# Fitting an antibody Fv to a helix-turn-helix regulator

A surface that mixes charged, polar and hydrophobic groups poses a problem of exchange: a binder gains by covering nonpolar patches, but must replace the water it strips from the polar groups beside them. The target here was such a surface, on a helix-turn-helix transcriptional regulator from *Streptococcus suis*.

Target sequence: MKYQNNIQKIRKQHKLTQQELADEVGITSRTLQRYESGESEIKLSKATILADYFDVPVSEIVNYNVPEDSVIITKDTYDLLVDGFNKYEAIKSSIRNLLDL

Starting Fv: VH: EVQLQESGPSLVKPSQTLSLTCSVTGDSITRGSQSWIRKFPGNKLEYMGYINYDGYVKYHPSLKSRISITRDTSKNQHYLQLSSVTTEDTATYYCANIRKGYWGEGTLVTVSA VL: DIVLTQSPATLSVTPGDSVSLSCRASQSVDLLLHWYQQKSHESPRLLIKYTEIRASGIPSRFSGSGSGTDFTLSINSVETEDFGMYFCQQKRRRPETFGGGTKLEIK

A model of the two together, with the target as the first chain:
Amino acid sequence: MKYQNNIQKIRKQHKLTQQELADEVGITSRTLQRYESGESEIKLSKATILADYFDVPVSEIVNYNVPEDSVIITKDTYDLLVDGFNKYEAIKSSIRNLLDL
Amino acid sequence: EVQLQESGPSLVKPSQTLSLTCSVTGDSITRGSQSWIRKFPGNKLEYMGYINYDGYVKYHPSLKSRISITRDTSKNQHYLQLSSVTTEDTATYYCANIRKGYWGEGTLVTVSA
Amino acid sequence: DIVLTQSPATLSVTPGDSVSLSCRASQSVDLLLHWYQQKSHESPRLLIKYTEIRASGIPSRFSGSGSGTDFTLSINSVETEDFGMYFCQQKRRRPETFGGGTKLEIK
Repeated sequence: MKYQNNIQKIRKQHKLTQQELADEVGITSRTLQRYESGESEIKLSKATILADYFDVPVSEIVNYNVPEDSVIITKDTYDLLVDGFNKYEAIKSSIRNLLDL
Repeated sequence: EVQLQESGPSLVKPSQTLSLTCSVTGDSITRGSQSWIRKFPGNKLEYMGYINYDGYVKYHPSLKSRISITRDTSKNQHYLQLSSVTTEDTATYYCANIRKGYWGEGTLVTVSA
Repeated sequence: DIVLTQSPATLSVTPGDSVSLSCRASQSVDLLLHWYQQKSHESPRLLIKYTEIRASGIPSRFSGSGSGTDFTLSINSVETEDFGMYFCQQKRRRPETFGGGTKLEIK
């Protein structure tokens, strides 16, 4: 069974060798190679360290699938977007009323 | 052998900009991230921010309006600027590669009229 | 902010003793807790990263343990070179805060 993840992609984006990254998470480079190829499932504890190290959500490390019509955002971001949308709709409505006069 | 050395003025007046240089030898600043940390009187440490290998910066939120971290890869140096300083910014300032565990010797900067 | 409370504030020991230093977080930091050593007139040195992983070149007498809110740095058979300040740091949430430190001093 192959366990898909984004570890190799992200590691290369950060210009790190396998040995350099393996040392950060306390594993051998061979174990990291097996994680990257999908031959071994990465432990959640190691995925958490990788996520912190790369400053990304754990979901980006483990390639967690979000439905194509969906996104994951924080509650604060959601509230901000809703507020902005409501203000836009109110402004749009006001402009339409003025123009109809 | 990796060495980091801070340099800059040891005395800065309030409202001025604190400017420090970190000179790195023995490794390229394009191979990792470089951080700035300060130690206040009373041994309190504060992580100020970093510049990553690709030039991306991230700052401590409380400093975000006053701090700038930049670099010159041709000189293998990175720089800290902290604007509008007060006496509360008096501290020993360190540059560091946190990932590899290397720290500079630190430089005391006193903010005083 | 996440407050890290280190105890004791000062620990007086004789070389050869084994000691434990505590760091307690005001909320969970998962495993994202680091330990630093700072000797007099020296810069801080990373000892333990991510709770239990020794940094390169750190002697095996240093070990870390814990999770969530309670963390311990252990030193088996303290050597004279080990005296100084020890700080914990969390990277779970911004700002990345430090503890107030524990001073390890000769009895």

All structures and effects on binding came from computation, not experiment. Binder residues carry HC or LC for heavy or light chain, numbered sequentially along each, and unprefixed residues belong to the target. Each candidate was made from, and compared with, the best design so far, called the template. The starting Fv could not be placed reliably on the target.

## The light-chain loops and CDR-H3

The first candidate, HC R99→L / LC L32→H, ranked lower and was discarded. Neither it nor the template had a dependable binding orientation, so contacts could not explain the difference.

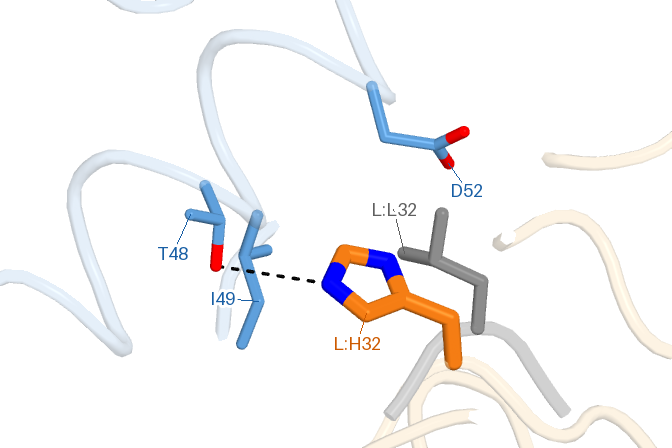
LC L32→H near target T48, I49 and D52, with the old side chain gray, the new one orange and target residues blue. Only one of the repeated predictions is pictured each time, with dashes for its possible hydrogen bonds; the text goes by what most predictions agree on, which may be fewer bonds.

With LC K91→R, predicted affinity rose, and this candidate became the template. The Fv now took up a defined position, with the CDR-L3 arginine forming a salt bridge to D52. Both side chains are positive, but arginine reaches farther and its flat guanidinium can engage both oxygens of a carboxylate, which may have helped fix the orientation.

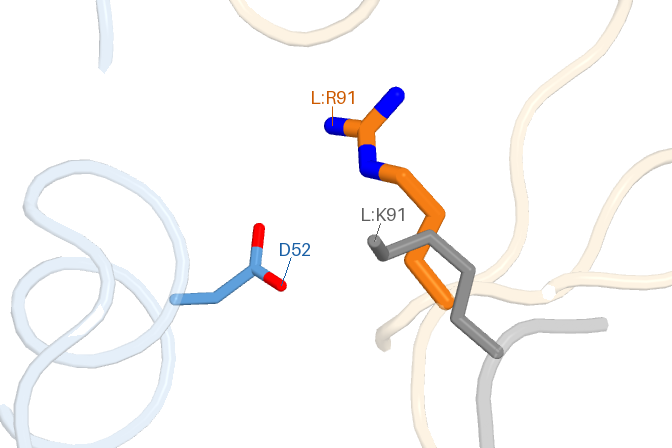
LC K91→R with target D52, the old binder laid onto the new pose.

LC Y50→F was predicted to weaken binding. This CDR-L2 tyrosine had rested against I49 and D52 while hydrogen-bonding to D52. Phenylalanine removed only the hydroxyl, yet the model became uncertain again, suggesting that the ring needed its polar tip to sit beside the aspartate.

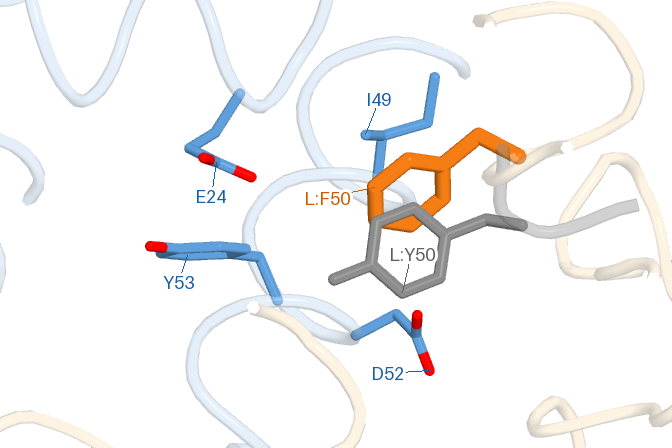
LC Y50→F among target E24, I49, D52 and Y53.

LC R94→N left predicted affinity essentially unchanged and was not kept. The arginine had formed a salt bridge with D55, whereas asparagine made no lasting contact. That ion pair apparently contributed little, as can happen when water competes well for both charges.

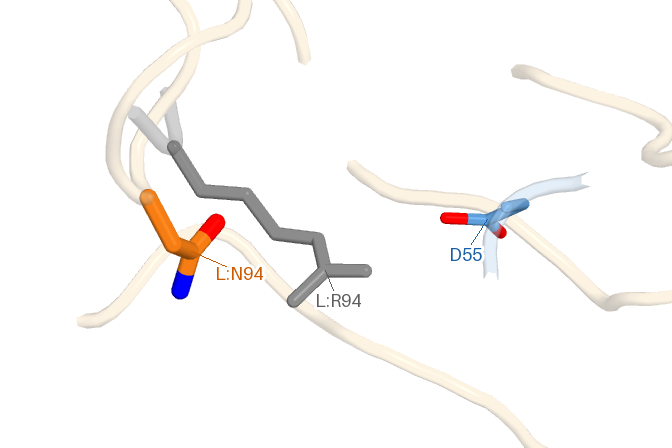
LC R94→N with target D55.

HC K58→L / HC R99→Q was expected to enhance affinity and gave the next template. In CDR-H3, the arginine had hydrogen-bonded to the D52 backbone and lain against Y53 and D55. Glutamine retained the D52 and Y53 contacts and hydrogen-bonded to D55. That aspartate also gained a hydrogen bond from HC S33 and packing from HC S33 and HC Y50. The smaller amide may have let these groups close around it, but HC position 58, although without steady contact before or after, could also have contributed.

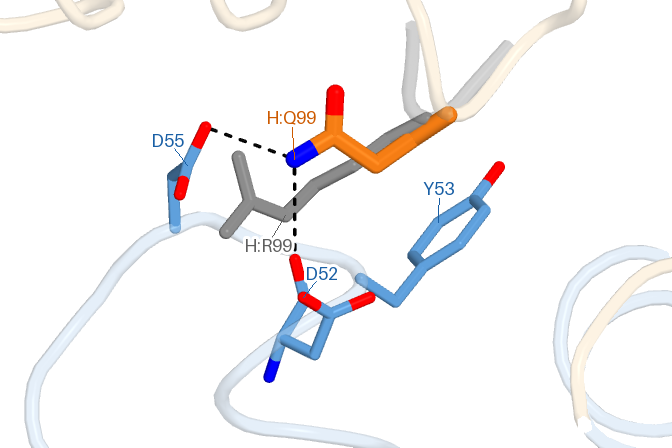
HC R99→Q with target D52, Y53 and D55, the old binder laid onto the new pose.

The candidate HC K100→R / LC L31→E ranked higher still and was carried forward. Where lysine had only grazed Y53, arginine packed against it, plausibly because guanidinium lies well on an aromatic ring. Meanwhile, the CDR-L1 leucine's packing on I49 gave way to glutamate's light contact with S45 and I49. The arginine seemed the likelier source of the gain, though neither substitution was tested alone.

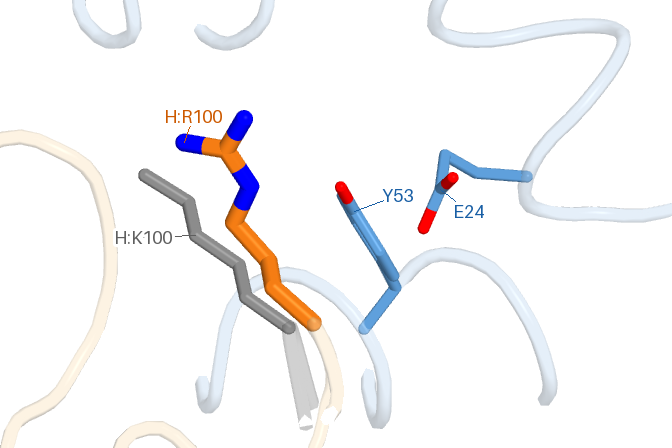
HC K100→R with target E24 and Y53.

## CDR-H2 and the surrounding loops

Predicted affinity rose with HC D54→R / LC I53→V, and the pair entered the template. The CDR-H2 aspartate had had no steady partner, while arginine formed a salt bridge with E60, at the price of approaching the positive K9. Further along the loop, HC Y56 gained packing on I73, and HC V57 gained a backbone hydrogen bond to T74 and packing on D76. HC N52 lost its bond to the F54 backbone. In the light chain, the shorter valine kept isoleucine's contact with G26 but no longer reached V25. A better-seated CDR-H2 was a reasonable explanation, although the substitutions were not separated.

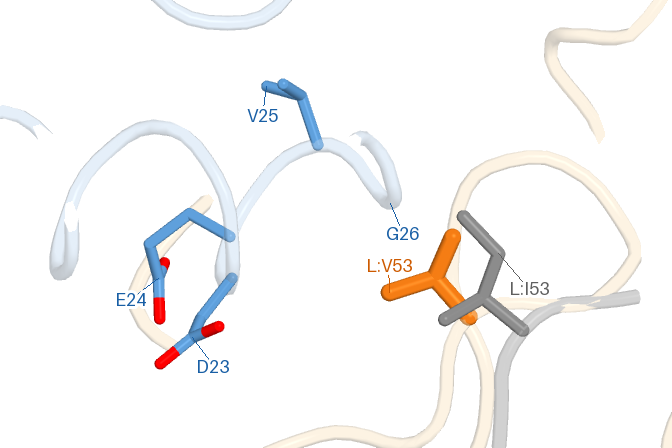
LC I53→V beside target D23, E24, V25 and G26.

LC D30→G made no appreciable difference to the ranking, and the template stood. Neither residue held on to the target. The neighboring LC E31 acquired a salt bridge with K46, with no net benefit predicted.

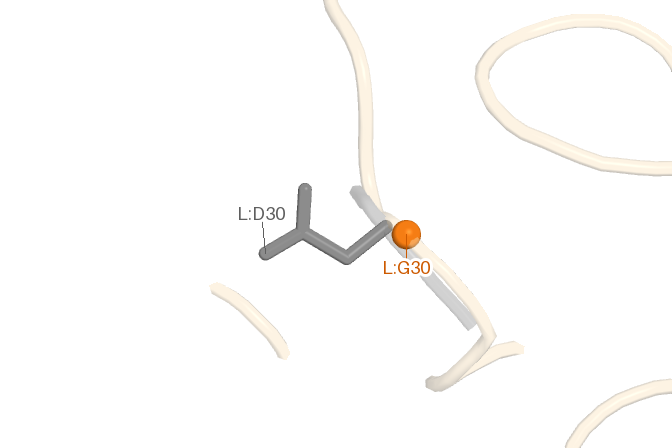
LC D30→G, with no target residue near enough to be drawn.

HC Y53→K / HC Y56→V was expected to reduce affinity sharply. HC Y53 had packed on Q13 and H14 and hydrogen-bonded to Q13, whereas lysine merely brushed F54, D55 and V56. HC Y56 had covered I73 and T77, which valine failed to engage. HC R31 also came away from H14 and K15. New contacts elsewhere, including the LC E31 bridge to K46, evidently did not make up for the loss of the broad aromatic surfaces.

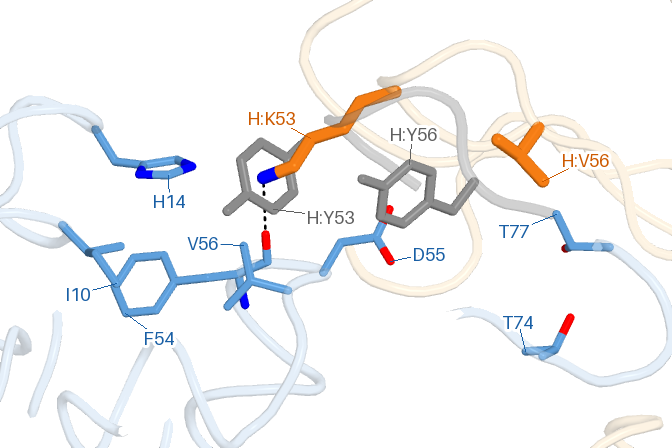
HC Y53→K / HC Y56→V with target residues including H14, F54, D55, V56 and T77.

HC G32→F / HC Y53→K ranked lower than the template. Glycine had just touched H14, and the bulky phenylalanine found no stable partner. Lysine hydrogen-bonded to the F54 backbone in place of tyrosine's contacts with Q13 and H14. HC R31 again left H14 and K15, and HC N52 lost its bond to the D55 backbone.

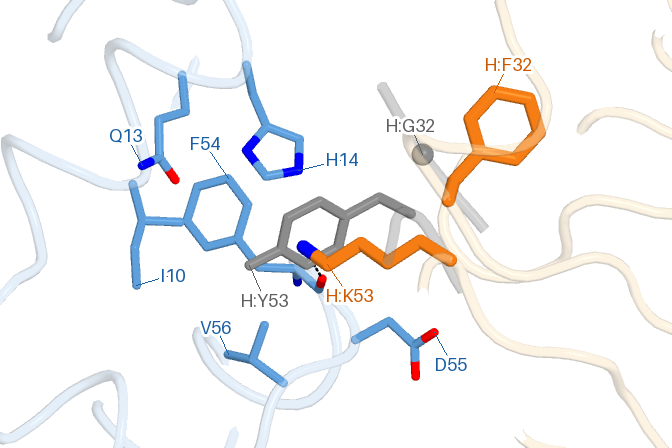
HC G32→F / HC Y53→K with target residues including Q13, H14 and F54.

## The loops facing D52 and D55

Predicted affinity fell steeply with LC Y50→R / LC R91→W. In the template, LC Y50 packed against V25, I49, D52 and Y53 and hydrogen-bonded to D52 and the Y53 backbone, while LC R91 bridged to D52 and D55. The candidate could no longer be positioned with confidence. It still offered a ring and a positive charge, but their exchanged places probably mismatched both the hydrophobic patch and the aspartates.

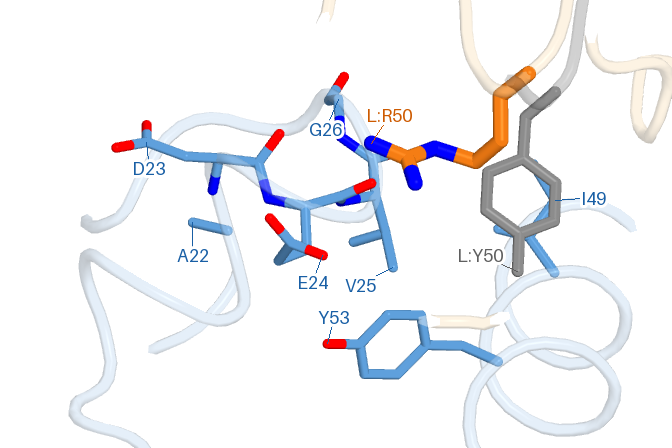
LC Y50→R near target E24, V25, I49 and Y53, the variant laid onto the earlier design's pose.

HC Y53→K / LC R93→S was predicted to weaken binding. LC position 93 made no steady contact in either form. The lysine hydrogen-bonded to the backbone of F54 and D55, leaving Q13 and H14, and HC R31 once more lost its packing. This recurring pattern, with different accompanying substitutions, suggested that the tyrosine helped hold both CDR-H1 and CDR-H2 against the region around H14.

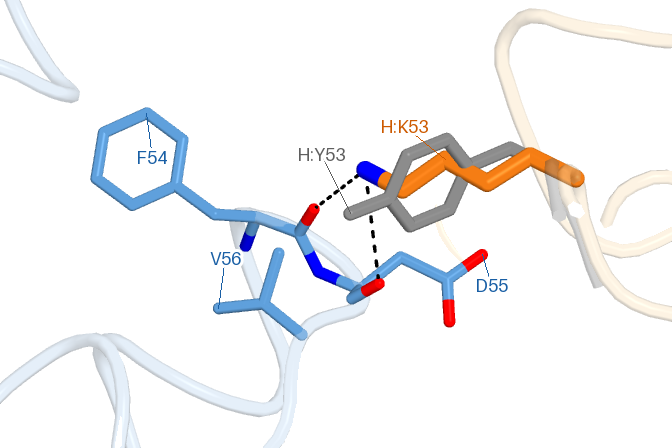
HC Y53→K with target F54, D55 and V56, the old binder laid onto the new pose.

On its own, LC P95→I ranked far lower. Neither residue engaged the target, yet the heavy chain lost the HC Y53 bond to Q13, the HC Y56 packing on I73 and the HC V57 bond to T74, while HC R31 gained a bond to the H14 backbone. Proline restricts the backbone, so it may have maintained the shape of CDR-L3 and its fit against the heavy chain.

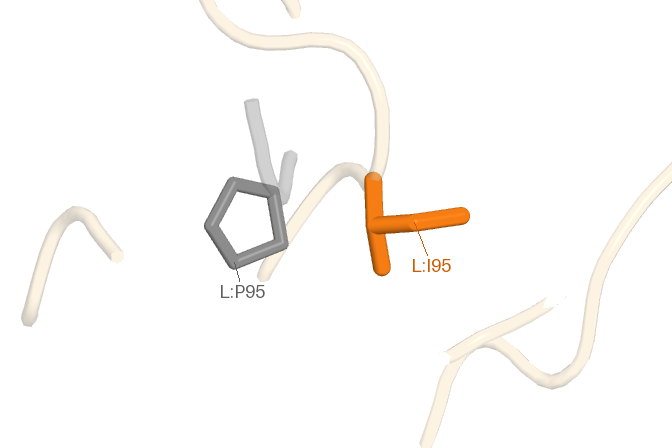
LC P95→I, with no target residue within drawing distance.

## The heavy-chain loops and their neighbors

Predicted affinity fell with HC I98→L / HC G101→A. Neither CDR-H3 position had a steady target partner before or after, and the contacts did not account for the result.

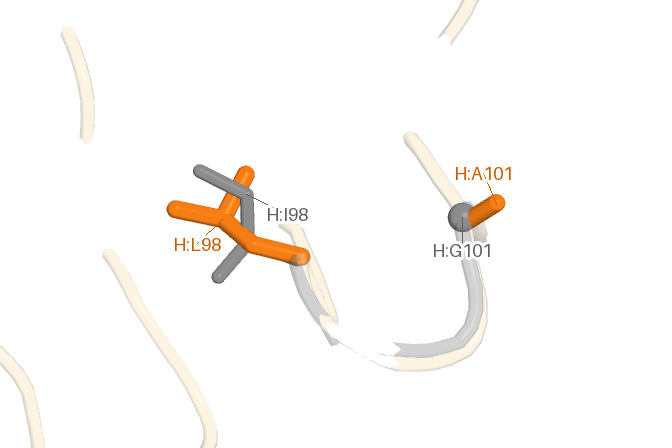
HC I98→L / HC G101→A, with no target residue close enough to show.

HC G32→A ranked level with the template and was not adopted. Alanine skimmed H14 just as glycine had, so a methyl group appeared to fit without adding anything useful.

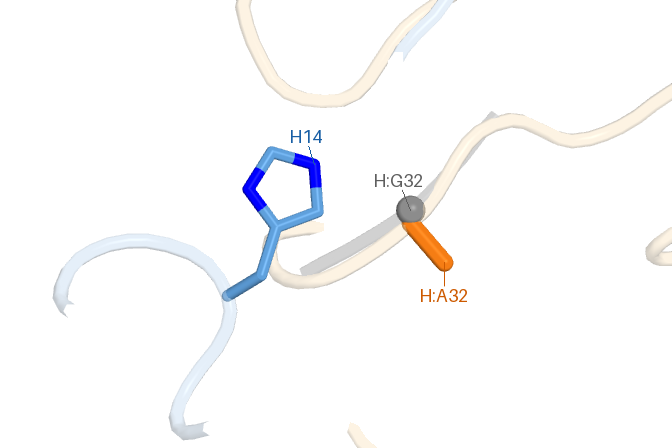
HC G32→A beside target H14.

HC R31→Q / HC Y56→F was likewise predicted to be neutral. Glutamine preserved the packing on H14 and K15, and phenylalanine that on I73 and T77. The LC R91 bridge to D55 disappeared without an evident net cost. Unlike LC Y50, HC Y56 seemed to work through its ring alone, and HC position 31 did not appear to need a charge.

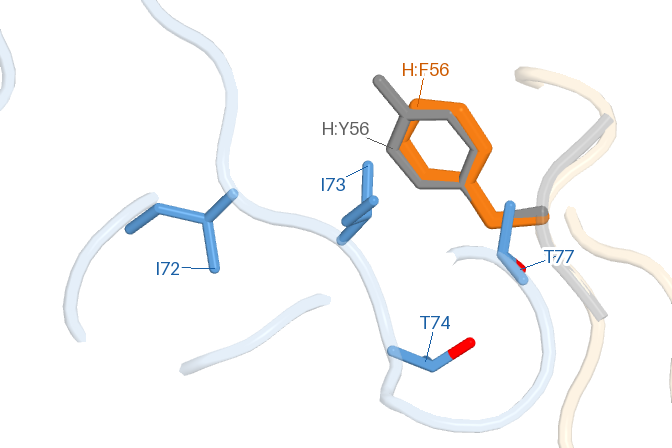
HC Y56→F with target I72, I73, T74 and T77.

HC Y59→L / LC R91→L was predicted to weaken binding greatly. HC Y59 had packed on D76 and made a backbone hydrogen bond to it, and leucine did neither. LC L91 still lay against D52 but could form no salt bridges, probably leaving a carboxylate covered without compensation. HC S33 packing on D55, the HC N52 bond to its backbone and HC R31 packing on H14 were also lost. Either substitution could have driven the decline.

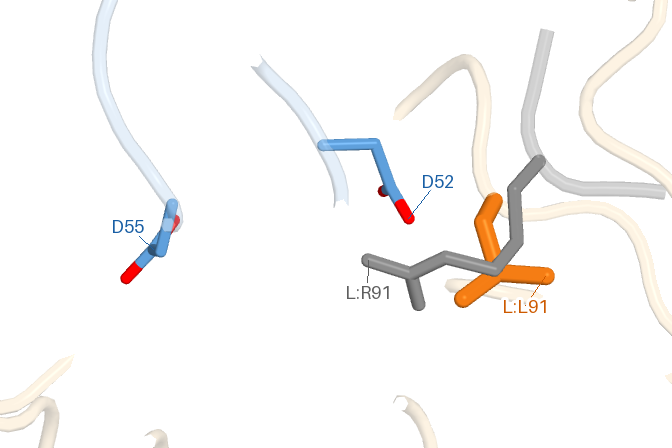
LC R91→L with target D52 and D55.

Predicted affinity held steady with HC N52→H / HC V57→N, and the template was retained. Histidine kept the bond to the D55 backbone and added packing there, while HC Y50 gained a hydrogen bond to D55. Against this, HC N57 lost valine's backbone bonds to T74 and T77 and its packing on D76 and T77. HC Y53 also traded its Q13 bond for one to the F54 backbone. Gains and losses apparently balanced.

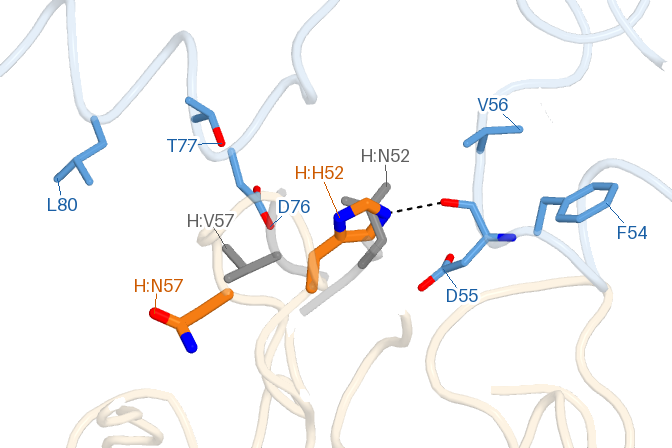
HC N52→H / HC V57→N with target residues including F54, D55, D76 and T77.

## The whole interface

The best design carried HC D54→R / HC K58→L / HC R99→Q / HC K100→R and LC L31→E / LC I53→V / LC K91→R. It ranked far higher than the start, with moderate confidence in its modelled interface.

Final Fv: VH: EVQLQESGPSLVKPSQTLSLTCSVTGDSITRGSQSWIRKFPGNKLEYMGYINYRGYVLYHPSLKSRISITRDTSKNQHYLQLSSVTTEDTATYYCANIQRGYWGEGTLVTVSA VL: DIVLTQSPATLSVTPGDSVSLSCRASQSVDELLHWYQQKSHESPRLLIKYTEVRASGIPSRFSGSGSGTDFTLSINSVETEDFGMYFCQQRRRRPETFGGGTKLEIK

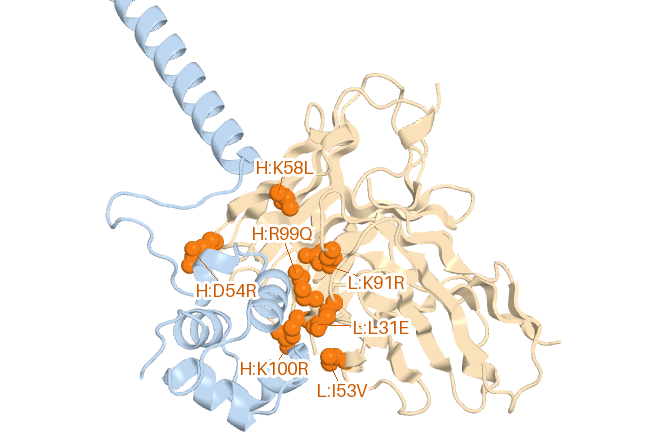
The final complex, with the target pale blue, the binder pale orange and side chains that differ from the start as orange spheres.

The predictions favored an interface centered on D52, Y53 and D55. Arginine at LC 91 and tyrosine, with its hydroxyl, at LC 50 were the best-supported choices, each backed by a single substitution. Glutamine at HC 99 and arginine at HC 100 suited the same patch, and arginine at HC 54 reached E60, although each arrived in a pair. On the flanks, the models favored tyrosine at HC 53 against Q13 and H14, an aromatic ring at HC 56 over I73 and T77, and tyrosine at HC 59 beside D76. Proline at LC 95 appeared to support the arrangement indirectly.

The predictions argued against hydrophobic residues at LC 91, lysine at HC 53 and loss of either the LC 50 hydroxyl or the LC 95 proline. They also gave little reason to pursue salt bridges for their own sake: those from LC R94 to D55 and LC E31 to K46 mattered less than pairing D52 with suitable donors and keeping the neighboring surface covered.